A minibinder at the cleft of a small neutral protease

The most distinctive residue of this site is a glutamate that shares a helix with two histidines, in the HExxH motif typical of zinc proteases. It belongs to our target, the extracellular small neutral protease from Actinomycetes, against which we compare variants of a 63-residue minibinder. Every structure and every effect on binding described here comes from computation rather than experiment.

The target sequence is: MVQSVAKRQAAQPNLKSVTVYYNASQAPSFRSQISSAASIWNSSVSNVKLQATSGSADFAYYEGNDSRGSYASTNGHGSGYIFLDYAQNQQYDSIRVAAHETGHVLGLPDHYSGPCSELMSGGGPGPSCTNRYPNATERSRVNQLWANGLAQAVAKLAQAR

The starting binder is: VDDYYWYISFDLFSEEMNRSLTENINKALKQIKEGKTIEEIDFSDMEDWEIEQFKDFYEFIKQ

That glutamate is target E101, and the histidines are H100 and H104. Binder residues 7 to 10 form a strand alongside the target strand running from Y71 to T74. Binder Y7, S9, D11 and L12 make backbone hydrogen bonds with target T74, A72, S70 and R68, respectively. The binder's first helix reaches target Y112, while its second lies against target G80 and Y81. Each trial makes one edit to the best design so far.

Trial 1 is W6→L. The binder bearing this edit is predicted to engage the target far less tightly than the starting design does. Binder W6 sits in the loop just before the strand, resting against target S73, T74, N75, S79 and G80. With leucine there, the binder cannot be placed reliably. A likely reason is that leucine is too small to cover the patch that the broad indole ring spans.

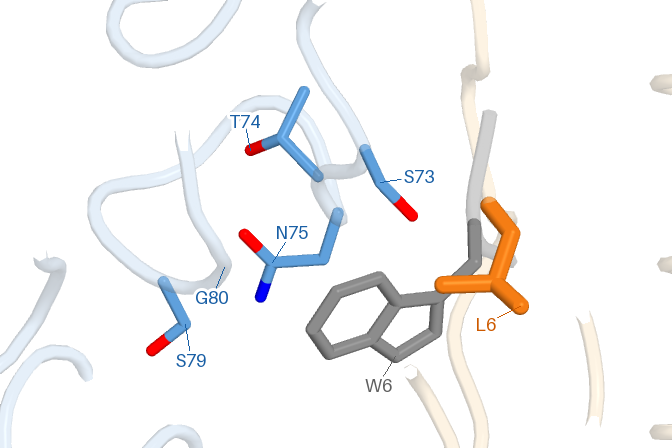
Binder edit W6→L, with the old side chain in gray, the new one in orange, and target S73, T74, N75, S79 and G80 in blue. Each close-up shows one of several predicted models, with close polar atoms joined by dashes; the discussion ignores those that don't recur across predictions.

Trial 2 is Y5→F. Versus the starting design, this variant is computed to be much the weaker binder. Binder Y5, in the same loop, only grazes target T74 and N75, yet removing its hydroxyl leaves no trustworthy model of the complex. These light contacts do not explain so large an effect.

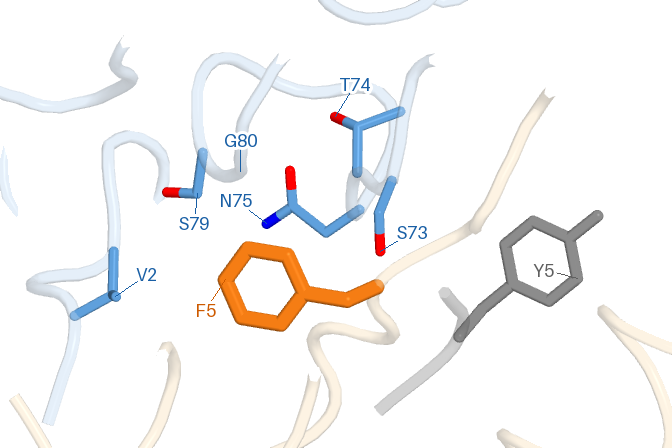
Y5→F laid onto the earlier design's pose, near target T74 and N75.

Trial 3 brings E15→K, and here the prediction is that it binds the target far worse. Binder E15, in the first helix, hydrogen bonds to the backbone of target Y112. Lysine reverses the charge and cannot accept a hydrogen bond with its side chain, which may be why the variant finds no convincing position. The starting design remains the best so far.

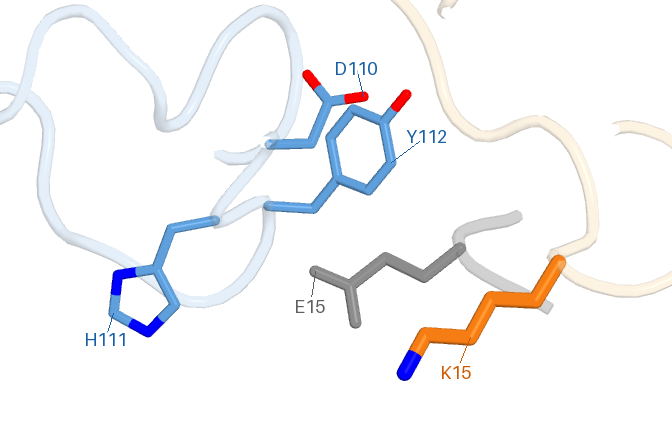
E15→K beside target D110, H111 and Y112.

For trial 4, consider D56→I. Relative to the starting design, the predicted affinity is raised. Binder D56, in the second helix, hardly reaches target Y81, whereas isoleucine packs against it. A nonpolar side chain plausibly suits that aromatic ring better than a carboxylate does. The gain comes despite the loss of hydrogen bonds from the binder's D11 backbone to target Y112 and from binder Q53 to target R68. We carry I56 forward.

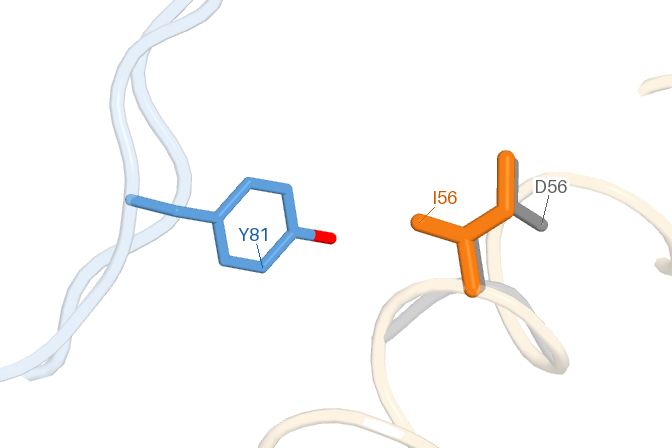
D56→I beside target Y81.

Trial 5 is F57→L. The binder bearing it is predicted to engage the target far more tightly than the best design so far does. Both residues at this second-helix position make a hydrogen bond from their backbone to target Y81, so the contacts do not account for the gain. Leucine may simply fit the available space better. The best design so far now carries I56 and L57.

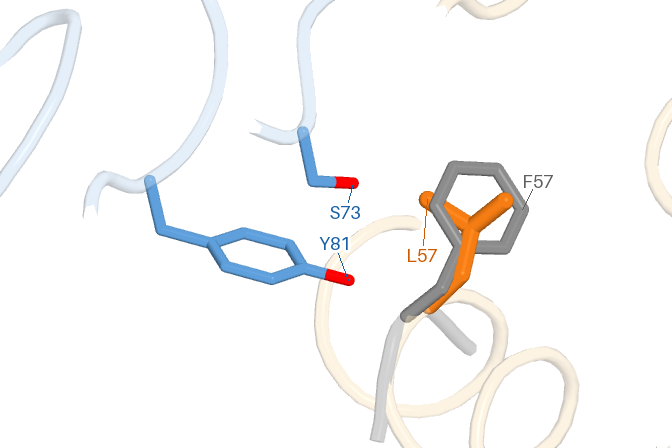
F57→L with target S73 and Y81.

Trial 6 is Y7→D. Versus the best design so far, this variant is expected to be the weaker binder. In the current design, binder Y7 lies against target T74 and H104 and hydrogen bonds to both the backbone and the side chain of target D110. Aspartate keeps only the backbone pairing with T74. Binder S9 also loses its hydrogen bond to D110, though it gains contact with H104. Aspartate is probably too short, and its charge may be unwelcome near D110.

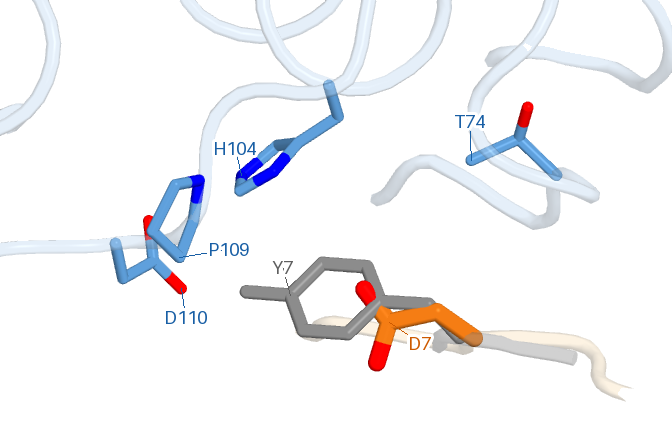
Y7→D among target T74, H104, P109 and D110.

Trial 7 is Y7→L, and the modelled result is that it binds the target far worse. Where tyrosine links target T74, H104 and D110, leucine yields no dependable bound arrangement. Taken with the aspartate result, this suggests that hydrophobicity alone is not enough, and that the position benefits from tyrosine's combination of reach, ring and hydroxyl. Y7 stays.

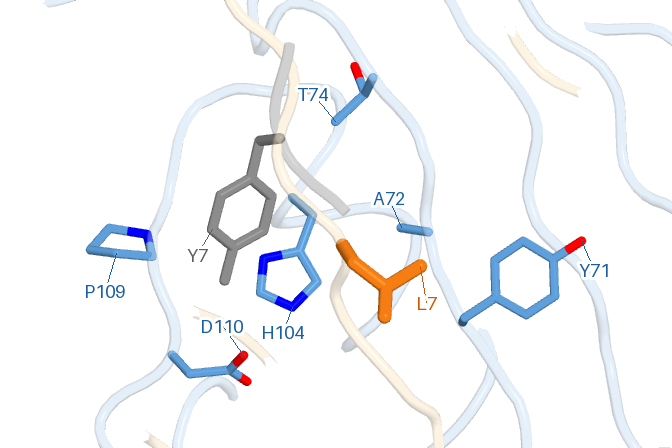
Y7→L laid onto the earlier design's pose, near target T74, H104 and D110.

For trial 8, consider W6→L again, now alongside I56 and L57. Relative to the best design so far, the predicted affinity is lowered. Here binder W6 hydrogen bonds to target S73 and covers S73, T74, N75 and G80, while leucine retains only N75. The binder shifts, and the hydrogen bond to target Y81 passes from the backbone of binder L57 to binder Q53. In both backgrounds, leucine seems unable to stand in for the larger ring.

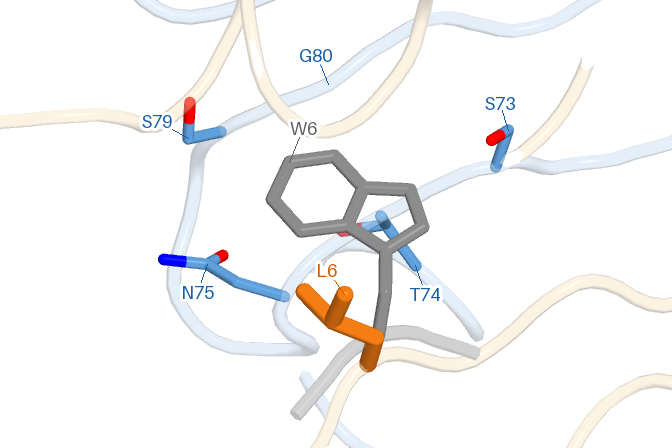
W6→L with target S73, T74, N75, S79 and G80.

Trial 9 is I56→V. The binder bearing this edit is predicted to engage the target about as tightly as the best design so far does. Valine, like isoleucine, rests on target Y81. Both are branched and nonpolar, and isoleucine's extra carbon appears to matter little. With nothing gained, I56 stays.

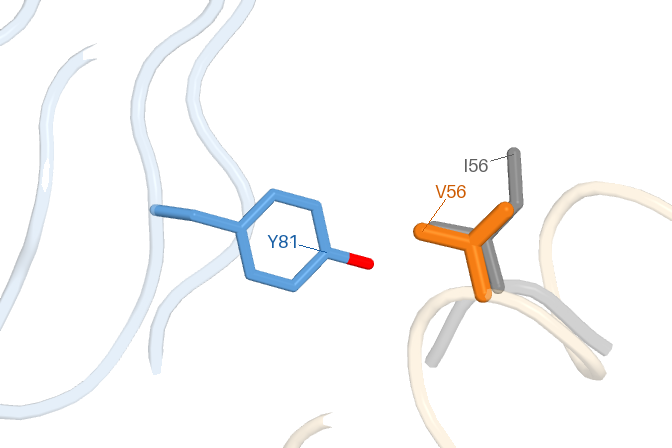
I56→V beside target Y81.

Trial 10 is W6→A. Versus the best design so far, this variant is computed to be the weaker binder by a wide margin. Alanine merely brushes target T74, giving up tryptophan's broad packing and its hydrogen bond to target S73. Binder L57 also loses its backbone bond to target Y81. Binder Y7, S9 and L57 pick up contacts with target P109, H104 and S73, respectively, but these apparently cannot replace the indole.

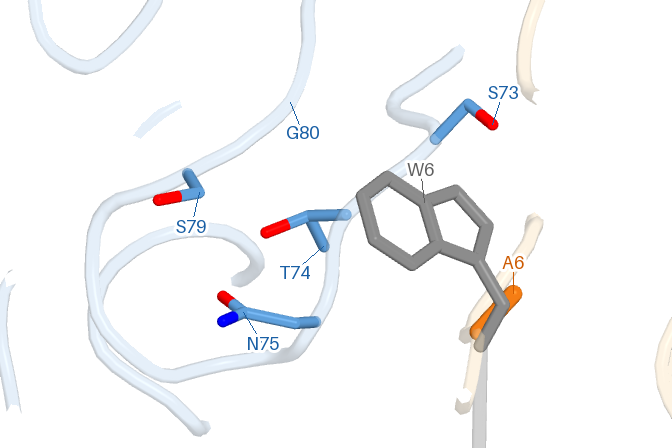
W6→A with target S73, T74, N75, S79 and G80.

Trial 11 brings D11→A, and the prediction is that it binds the target far worse. Binder D11, just past the strand, pairs its backbone with target S70, packs on S70 and Q88, and hydrogen bonds to Q88. It also lies near the like charge of target E101, so removing it might seem helpful. Yet the alanine variant has no reliable placement, suggesting that aspartate's contacts outweigh any repulsion.

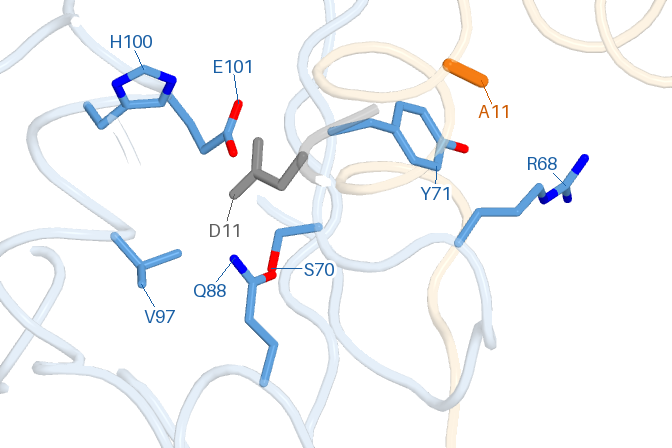
D11→A laid onto the earlier design's pose, near target S70, Q88 and E101.

For trial 12, consider L57→N. Relative to the best design so far, the predicted affinity is sharply lowered. Binder L57 bonds to target Y81 through its backbone, which asparagine could also offer, yet no credible complex emerges. Again the contacts give no explanation. Since leucine outranks both phenylalanine and asparagine, we may infer a preference for a medium-sized nonpolar side chain.

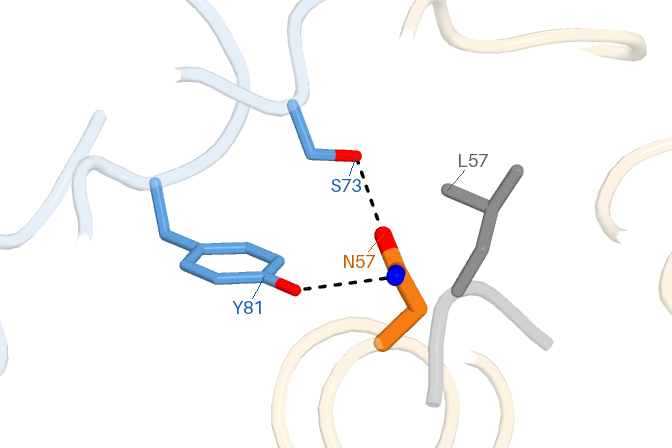
L57→N with target S73 and Y81.

Trial 13 is E15→R. The binder bearing it is expected to engage the target far less tightly than the best design so far does. Binder E15 now lies against target Y112, and with arginine the binder's position becomes uncertain. Lysine and arginine fare alike, which points to positive charge as the problem, although their greater length could also contribute.

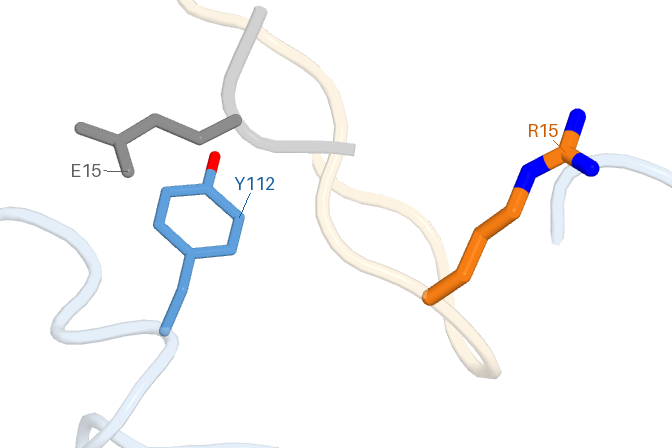
E15→R laid onto the earlier design's pose, beside target Y112.

Trial 14 is F10→G. Versus the best design so far, this variant is predicted to be a far weaker binder. Binder F10, in the strand, nestles against target R68 and Y71. Glycine loses both and makes a backbone hydrogen bond to target Y112 instead. Binder S9 and D11 gain contacts with target H104 and H100, respectively, while binder Y7 loses its hold on target H104 and D110. The phenyl ring probably helps seat the whole strand, which glycine would also make more flexible.

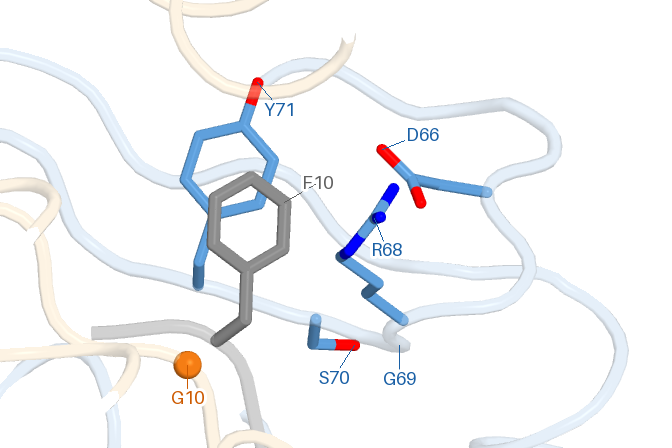
F10→G with target D66, R68, G69, S70 and Y71.

Trial 15 is D11→P, and the computed verdict is that it binds the target worse. Proline packs against target H100 and E101 but gives up aspartate's contacts with target S70 and Q88. Neighboring binder L12 comes away from target R68 and G69, although binder W49 gains contact with R68. Proline has no backbone NH and a constrained shape, which may disrupt the pairing. Like alanine, it also lacks a side chain able to hydrogen bond to Q88.

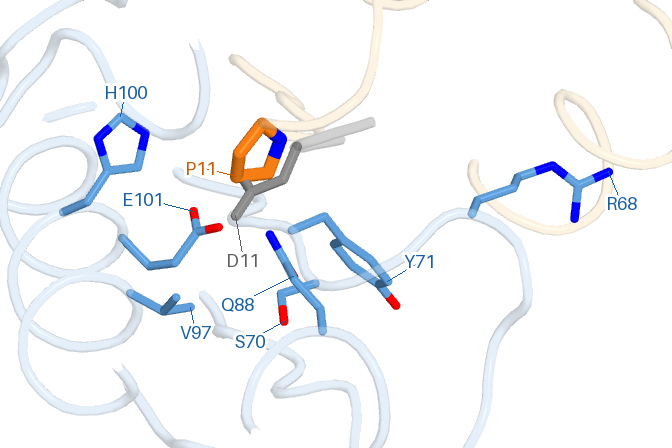
D11→P among target R68, S70, Q88, H100 and E101.

For trial 16, consider F10→D. Relative to the best design so far, the predicted affinity is greatly lowered. One could imagine aspartate forming a salt bridge with target R68, but the variant settles into no well-defined complex. As with glycine, the likely cost is losing the ring that lies against target R68 and Y71. F10 stays.

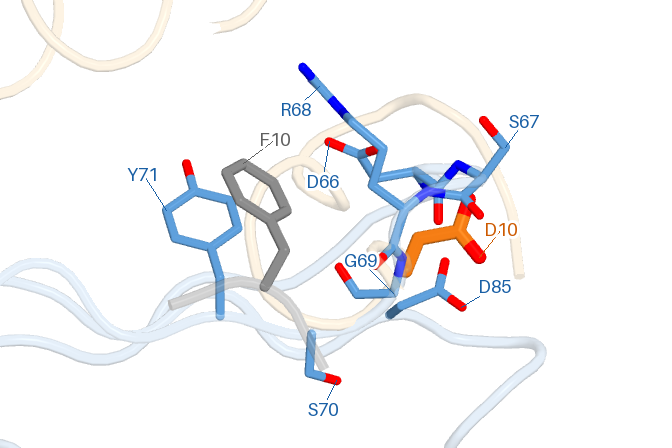
F10→D laid onto the earlier design's pose, near target D66, R68, Y71 and D85.

Trial 17 is F13→V. The binder bearing this edit is predicted to engage the target more tightly than the best design so far does. In the loop after the binder's strand, either side chain touches target R68. With valine, binder W49 also reaches R68, and binder L12 gains contact with target Q88. The smaller residue may let its neighbors settle closer to the target. We keep V13.

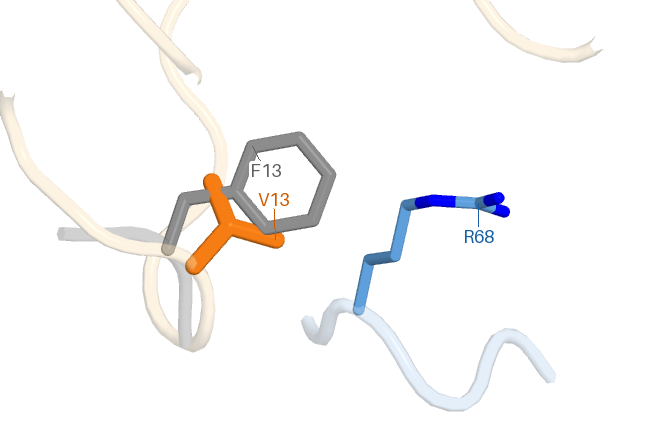
F13→V beside target R68.

The best design overall combines D56→I, F57→L and F13→V. It is predicted to bind far better than the start, and its interface is modelled with confidence.

Its sequence is: VDDYYWYISFDLVSEEMNRSLTENINKALKQIKEGKTIEEIDFSDMEDWEIEQFKILYEFIKQ

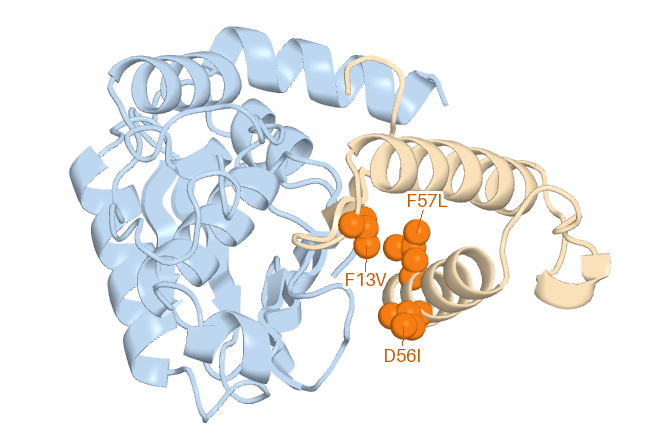
The whole final complex, with the target in pale blue, the binder in pale orange, and the side chains that differ from the start as orange spheres.

What, then, does this target want? The predictions favor an extended binder segment whose backbone pairs with target R68, S70, A72 and T74, supported by aromatic side chains. Binder W6 covers the patch around target S73 and N75, binder Y7 reaches target H104 and D110, and binder F10 lies on target R68 and Y71. They also favor two acidic binder residues: D11, bonded to target Q88 despite nearby E101, and E15 beside target Y112.

Elsewhere, the predictions favor modest aliphatic side chains on the binder: isoleucine or valine at 56 and leucine at 57, both by target Y81, and valine at 13 by target R68. They argue against replacing the rings at binder positions 6, 7 and 10 with smaller side chains, and against alanine or proline at 11, positive charge at 15, aspartate at 56, and phenylalanine or asparagine at 57. They also prefer tyrosine to phenylalanine at binder position 5, a reminder that a residue with little visible contact is not necessarily free to change.